# Designing a minibinder against Spore-associated protein A

The surface our binder covers on Spore-associated protein A, from Streptosporangiales, consists mostly of β-strands, bordered by loops. It mixes aromatic, aliphatic and charged side chains. The binder is a helical protein of 75 residues.

Target sequence: MGKVRRTAALALGMAATLAGSVALSSPAMAASSPVEACGGGSYHVIDQAGLGKYATVYLLYNGSTNCVVTWKKAPYAGGTMRISGYLEVPAINKIDSDAGNYRYYAGPVKFSAAGKCIRWGGSYGLSDPFITYHSPLGHCG

Starting binder: MKEKIKKRLKKLIKQLMKLEDKGILSPEAKQRYYRVLIYYGELKNNPDEYASKILSLGKQIIKAAKEKGFKVEDN

Computed backbone of the complex, before any changes:
């Protein structure tokens, strides 16, 4: 999974190793940006919203597919926290979300809205702190 | 998680999305709906706990909508 490096990397420790290729880089890392978390390519940020000082919910688009990533800010990135992101297309009753105890980000949550309006959002924490963002209906194109 | 319960949760969330889309949810009901969305994302981490939370919140949202006189499909 894309976030496995935050959780499943627990089993590897190899990212901290000095294996033969180590001289120039760590082993393959979890995504280093919201664009990379969404799969790279032509994804670009088209909207965003802060979750206080802790995180940013990013809405990305690649020409066909919307993607939501909730990305933790320094210095909170790296510490484990319950975070979430979601994407909703009310007109076709479609919703998906990702939540969990993550070090760096929640998501990607992605699917095509096919020219329909979306709502998107996310959260940081679950109780103290509990900071949320829920977009108005928009991005109808 | 059992497919039967997963199907029920999706059906419930679909109902709640329709209520929100109609703009009839009170501020408190909206907060419960947003928490349902977040808990839906948590299902993979603890399916039984979060399924129960979603069902409970969904009932509260629907009950509140019915008490204000809005028609809600029974499930």
């Amino acid at each position: 999974m894309g976030k496995v490096r935050r959780t499943a990397a627990l089993a590897l420790g190899m990212a901290a190793t000095l294996a033969g290729s180590v001289a120039l880089s760590s082993p393959a890392m979890a995504a280093s940006s919201p664009v990379e978390a969404c799969g790279g390519g032509s994804y670009h940020v088209i909207d965003q919203a802060g979750l206080g000082k802790y995180a940013t919910v990013y809405l990305l688009y690649n020409g066909s597919t919307n993607c939501v990533v909730t990305w933790k800010k320094a210095p909170y990135a790296g510490g484990t926290m319950r975070i979430s992101g979601y994407l909703e297309v009310p007109a076709i009753n479609k919703i998906d979300s990702d939540a969990g105890n993550y070090r760096y980000y929640a998501g990607p949550v992605k699917f095509s809205a096919a020219g329909k309006c979306i709502r998107w959002g996310g959260s940081y924490g679950l109780s103290d702190p509990f900071i949320t963002y829920h977009s108005p209906l928009g991005h109808c194109g | 998680m059992k497919e039967k319960i997963k199907k029920r949760l999706k059906k419930l969330i679909k109902q709640l999305m329709k209520l929100e889309d109609k703009g009839i949810l009170s501020p408190e009901a909206k907060q419960r709906y947003y928490r349902v969305l977040i808990y839906y994302g948590e299902l993979k981490n603890n399916p039984d706990e979060y399924a129960s939370k979603i069902l409970s919140l969904g009932k509260q949202i629907i009950k509140a909508a019915k008490e204000k006189g809005f028609k809600v499909e029974d499930n």

All structures and outcomes here are computed predictions, with no assay behind them. Each candidate is made from the parent, the best design so far, and compared with it. Replacements always refer to the binder.

## Met17→Glu, Arg35→Asn and Leu37→Ile

Met17 lies in helix 1, Arg35 and Leu37 in helix 2. The starting design has no reliable placement on the target, so their contacts are unknown. These replacements leave a weaker predicted binder. It also lacks a reliable placement, so we cannot read off a cause.

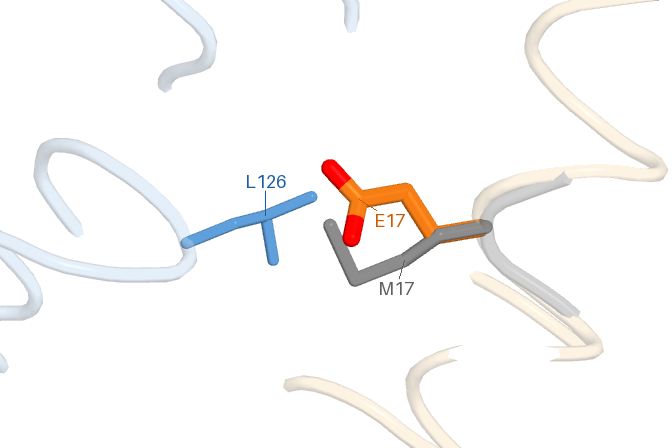
Met17→Glu near target Leu126, with the old binder laid onto the new pose (old side chain gray, new orange, target blue). Here and below, any dashes link polar atoms that lie close in one sampled model; the discussion ignores those that don't recur across predictions.

## Glu20→Ser

Glu20, in helix 1, likewise has no assignable partner. The predicted verdict is an improved binder, which becomes the parent. The complex now has a credible pose, with Ser20 grazing target Arg119. That faint contact hardly explains the gain, especially since glutamate ordinarily suits arginine.

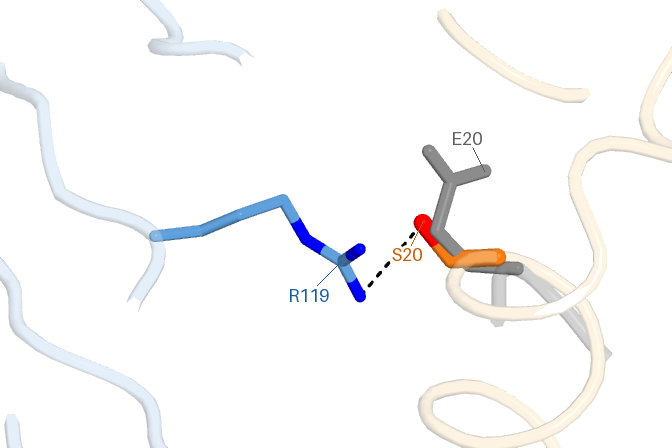
Glu20→Ser beside target Arg119.

## Leu37→Phe, Gly41→Ala and Asn45→Asp

Along helix 2, Leu37 rests against target Tyr86 and Ile95. The backbones of Leu37 and Gly41 hydrogen-bond to target Ser97, while Gly41 and Asn45 bond to the backbone of target Ala99. This candidate looks like a step backward in the prediction, and its pose becomes uncertain. Added bulk may obstruct the close backbone approach, and aspartate lacks asparagine's side-chain hydrogen-bond donor.

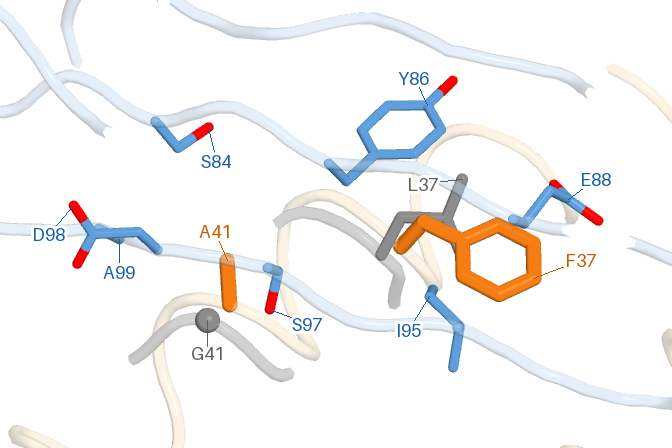
Leu37→Phe and Gly41→Ala with target Tyr86, Ile95, Ser97 and Ala99.

## Asp21→Glu and Tyr40→Arg

Asp21, in helix 1, touches target Pro90 and forms a salt bridge with target Arg119. Tyr40, in helix 2, brushes target residues 95–97. With both replacements applied, predicted binding is reduced.

Glu21 keeps Pro90 but loses the bridge. Arg40 pairs with target Asp96 and bonds to the backbone of target Ile95, yet the Leu37–Ser97 and Gly41–Ala99 hydrogen bonds disappear. The new contacts apparently fail to repay these losses.

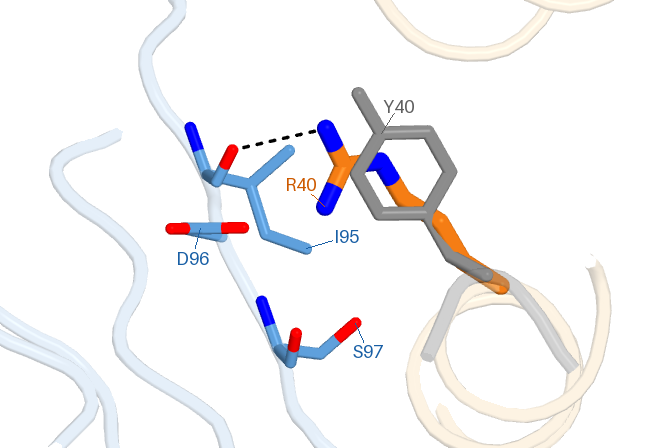
Tyr40→Arg with target Ile95, Asp96 and Ser97.

## Leu37→Tyr and Lys44→Leu

Leu37 lies against target Tyr86 and Ile95. Lys44, further along helix 2, forms a salt bridge with target Asp98 and bonds to the backbone of target Ala99. The pair yields a weaker predicted binder, with no dependable pose. Leucine can make neither of lysine's polar interactions, and tyrosine may crowd position 37.

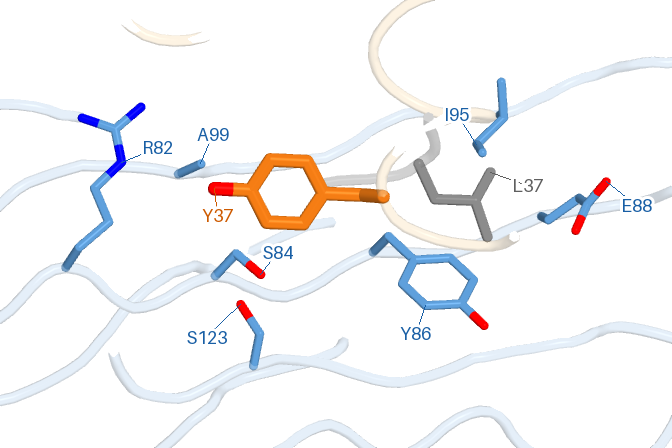
Leu37→Tyr with target Tyr86, Glu88 and Ile95.

## Lys53→Tyr

Lys53, in helix 3, has no lasting contact with the target. The computed verdict is a severely impaired binder whose placement is uncertain. Contacts do not explain this; an effect on the binder's own fold is possible.

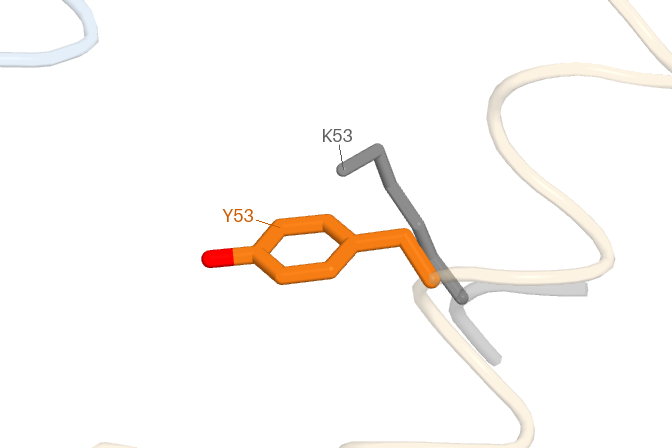
Lys53→Tyr, with no target residue close enough to draw.

## Met17→Ala, Gly41→Lys and Glu42→Gln

Met17 nestles among target Glu88, Pro90, Asn93 and Ile95. Gly41 bonds to target Ser97 and Ala99, and neighboring Glu42 forms a salt bridge with target Arg82. In the prediction this looks like a long step backward, with no trustworthy pose. Lost packing at 17, crowding at 41 or lost charge at 42 could each contribute.

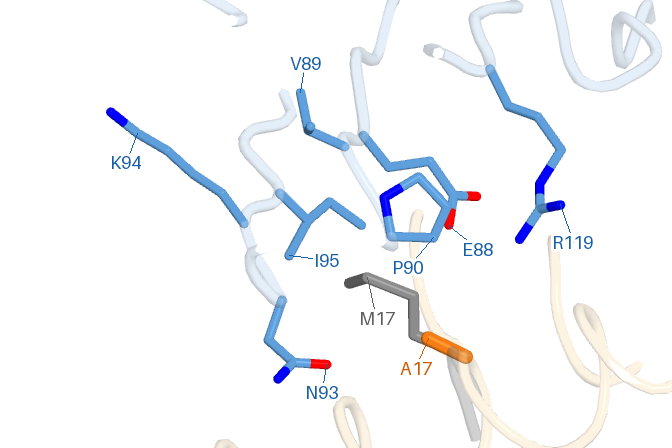
Met17→Ala laid onto the parent's pose, with target Glu88, Pro90, Asn93 and Ile95.

## Tyr33→His, Tyr34→Phe and Lys44→Phe

In helix 2, Tyr33 hydrogen-bonds to target Glu88, Tyr34 leans on target His134, and Lys44 pairs with target Asp98. With these replacements, modelled binding drops sharply and the pose is unresolved. The shorter histidine may not reach Glu88, and phenylalanine cannot form a salt bridge, though neither effect is isolated.

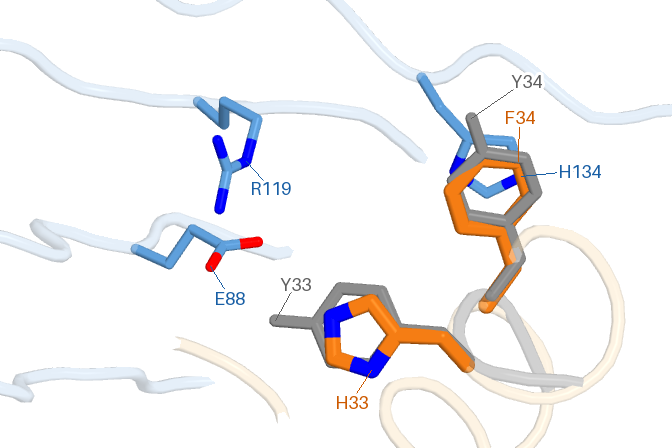
Tyr33→His and Tyr34→Phe laid onto the parent's pose, with target Glu88 and His134.

## Asn46→Lys

Asn46 sits in the loop after helix 2 and makes no steady target contact. Lysine leaves a much weaker predicted binder, with no settled pose. Asparagine often stabilizes turns at helix ends, so the cause may be internal to the binder.

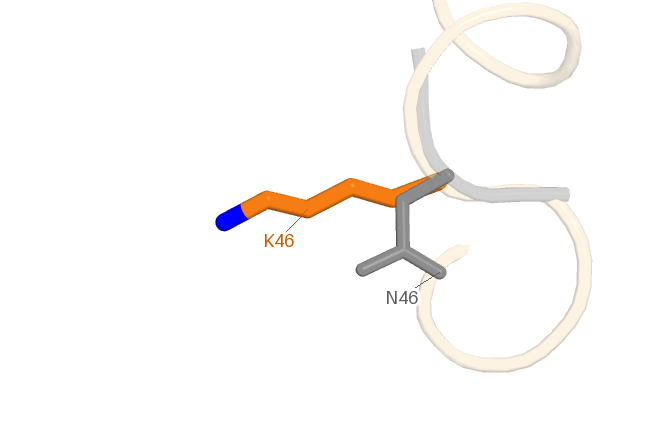
Asn46→Lys laid onto the parent's pose, with no target residue close enough to draw.

## Lys18→Thr, Asp21→Phe and Ile38→Gln

In helix 1, Lys18 grazes target Asn93, while Asp21 meets target Pro90 and Arg119. Ile38, in helix 2, packs against target Ser123 and Phe130. The predicted verdict is a greatly improved binder, and all three replacements enter the parent.

Phe21 gives up the salt bridge but packs against target Pro90 and Leu137, nonpolar partners that suit a ring. Thr18 has no steady partner, and Gln38 lightly touches target Ser84, Ala99, Ser123 and Leu126. Burying the ring is a plausible explanation, but this candidate cannot apportion credit.

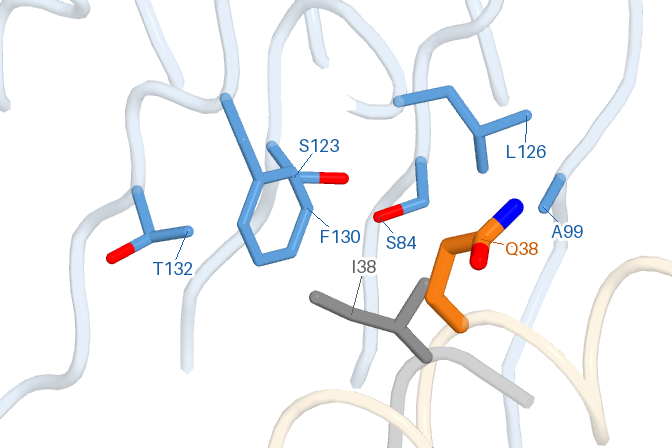
Ile38→Gln with target Ser84, Ala99, Ser123, Leu126 and Phe130.

## Met17→Lys, Gln31→Asp and Lys53→Tyr

Met17 packs against target Glu88, Pro90 and residues 93–95. Gln31, in helix 2, and Lys53 have no steady target partners. The prediction shows a major setback and no credible pose. Lysine may bury a charge at 17, but Lys53→Tyr was already damaging alone.

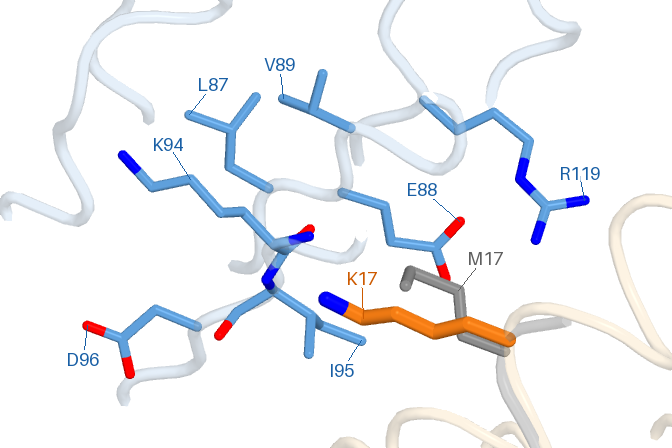
Met17→Lys laid onto the parent's pose, with target Glu88, Lys94 and Ile95.

## Met17→Lys and Gln38→Ile

Met17 occupies that same site, and Gln38 makes light contacts around target Ser123. With this pair, expected binding is greatly reduced and the pose uncertain. Isoleucine at 38 allowed a credible pose earlier, so suspicion falls on placing a charge against target Pro90 and Ile95.

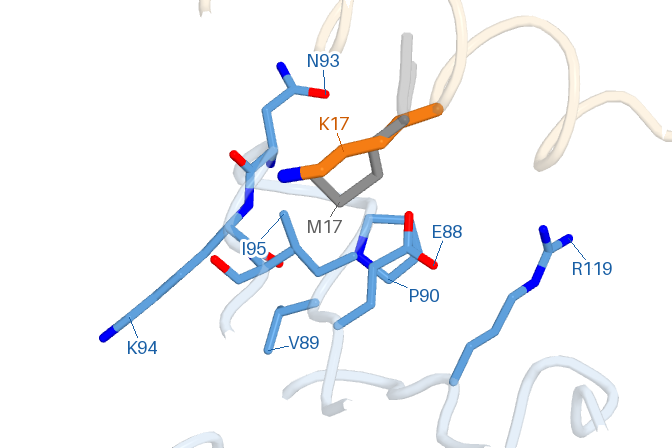
Met17→Lys with target Glu88, Pro90, Asn93 and Ile95.

## Thr18→Lys

Thr18 has no steady target partner. Restoring lysine leaves an about equally good predicted binder, and the parent keeps threonine. Lys18 only skims target Asn93. The earlier large gain therefore probably came from position 21, position 38 or both.

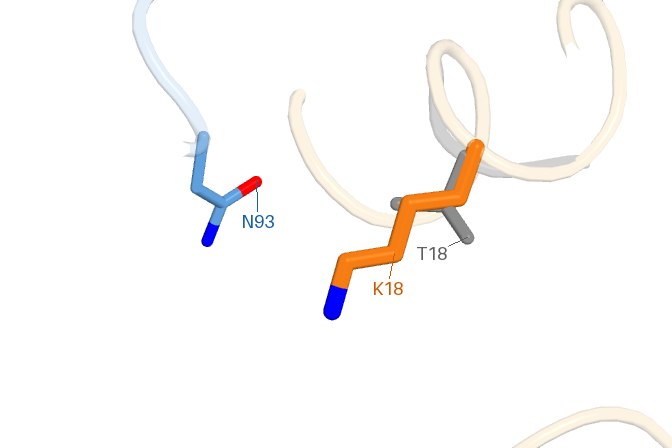
Thr18→Lys beside target Asn93.

## Ile13→Trp and Met17→Phe

Ile13 and Met17, a turn apart in helix 1, both pack against target Ile95. The computed verdict is a badly impaired binder without a reliable pose. Two rigid rings may overfill a space that suits slimmer side chains.

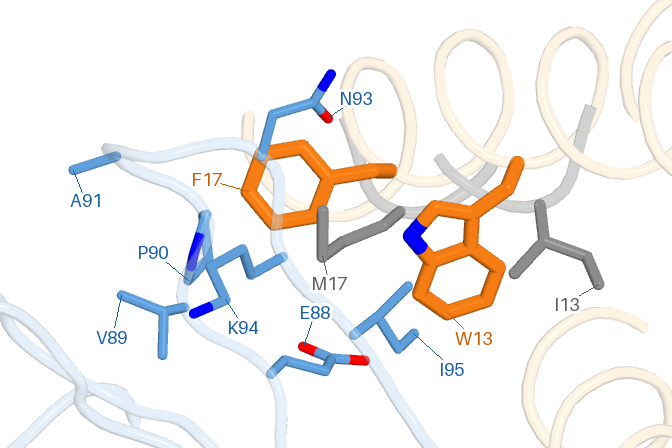
Ile13→Trp and Met17→Phe laid onto the parent's pose, with target Pro90, Asn93 and Ile95.

## Gln38→Ile and Asn46→Lys

Gln38 touches the target lightly, and Asn46 has no steady contact. This candidate looks like a step backward in the prediction. Ile38 regains target Ser123 and Phe130, while Lys46 finds no partner. Elsewhere, Ile13 loses target Ile95, and Arg35 loses a hydrogen bond to the backbone of target Leu126. Since Asn46→Lys was harmful alone, we cannot pin this on isoleucine.

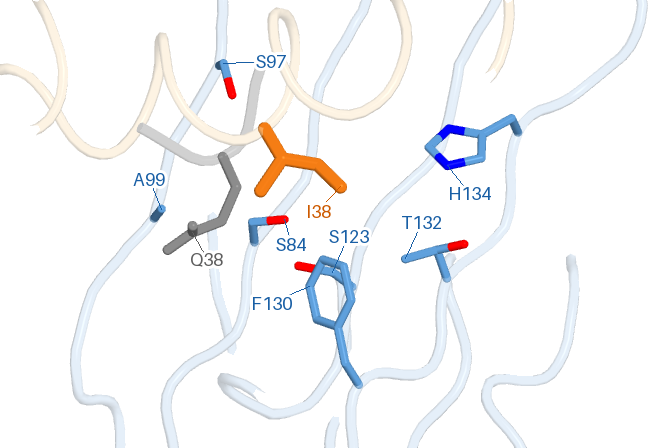
Gln38→Ile with target Ser84, Ser123 and Phe130.

## Tyr33→His, Gln38→Met and Gly41→Asp

Tyr33 bonds to target Glu88, Gln38 skims target Ser123 and its surroundings, and Gly41 bonds to target Ser97 and Ala99. With these replacements, predicted binding falls steeply and no dependable pose remains. Aspartate adds bulk and negative charge near target Asp98, a plausible cause, though the other changes may contribute.

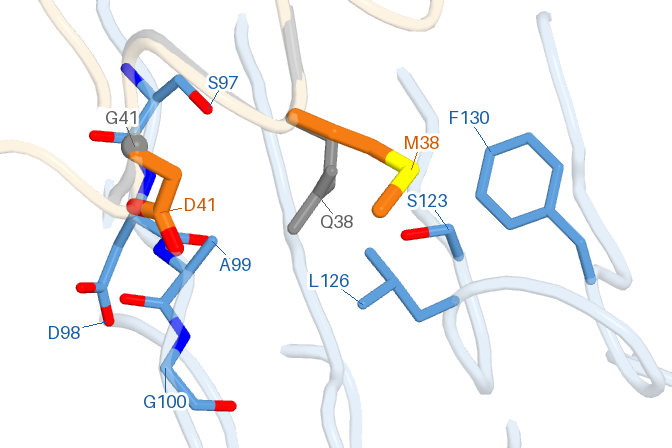
Gln38→Met and Gly41→Asp laid onto the parent's pose, with target Ser97, Asp98, Ala99 and Ser123.

## Ser20→Tyr and Gln31→Asp

Ser20 now hydrogen-bonds to target Arg119, and Gln31 has no steady partner. The pair gives a stronger predicted binder, which becomes the parent.

Tyr20 both bonds to Arg119 and packs against it, as aromatic rings often do with arginine. Phe21 gains target Glu88 and Arg119, while Met17 loses target Lys94. Asp31 makes no steady contact, so tyrosine is the likelier contributor, although it is not tested alone.

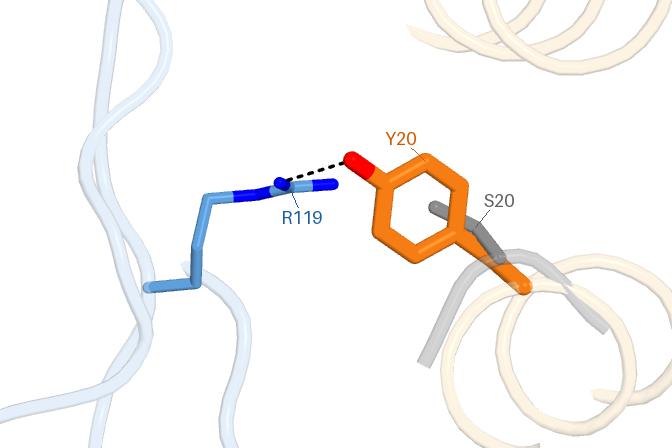
Ser20→Tyr beside target Arg119.

## Thr18→Glu

Thr18 in this parent just brushes target Asn93. The predicted verdict is an impaired binder. Glu18 has no steady partner, and losing so faint a contact explains little. Since threonine and lysine performed alike, negative charge may be unwelcome here.

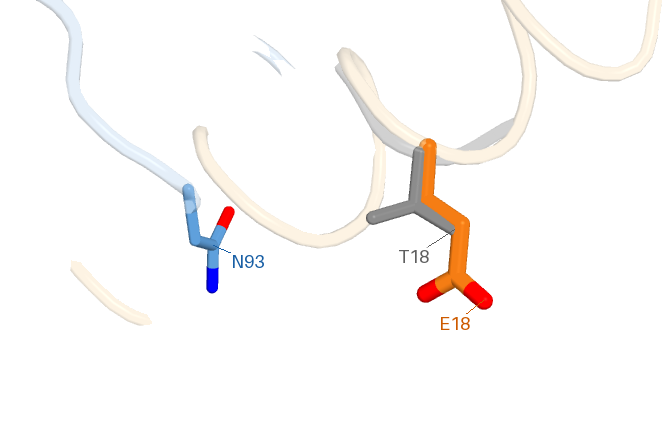
Thr18→Glu beside target Asn93.

## The resulting design

The best design carries Lys18→Thr, Glu20→Tyr (by way of serine), Asp21→Phe, Gln31→Asp and Ile38→Gln. It is predicted to bind far better than the start, with a confidently modelled interface.

Final binder: MKEKIKKRLKKLIKQLMTLYFKGILSPEAKDRYYRVLQYYGELKNNPDEYASKILSLGKQIIKAAKEKGFKVEDN

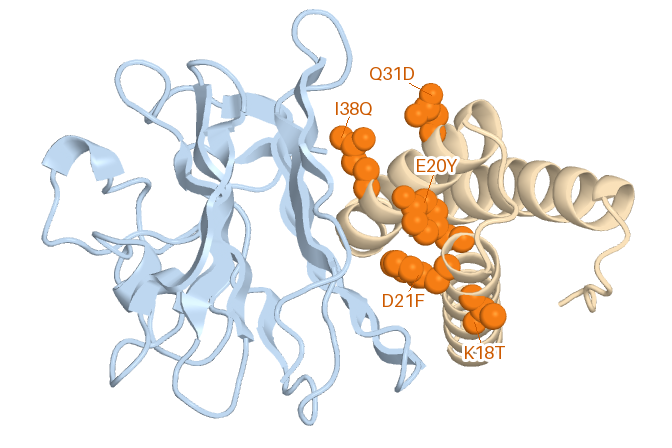
The final complex, with the target pale blue, the binder pale orange and side chains that differ from the start as orange spheres.

## What this target wants

On helix 1, the predictions favor nonpolar, nonaromatic Ile13 and Met17 against target Ile95. They favor aromatic rings at 20 and 21, against target Arg119, Pro90 and Leu137.

On helix 2, they favor leucine at 37 against target Tyr86 and Ile95, and glycine at 41, where the backbone approaches target Ser97 and Ala99. Polar partners surround these: Tyr33 for target Glu88, Glu42 for target Arg82, Lys44 for target Asp98, and Asn45 for the target's Ala99 backbone. Most of these preferences come from combined replacements, so individual contributions remain inferred.

The predictions disfavor charge at 17, added bulk at 13, 37 or 41, and nonpolar residues at 44. They also disfavor Glu18, Glu20, Lys46 and Tyr53. The last two show that a replacement can matter without steadily touching the target.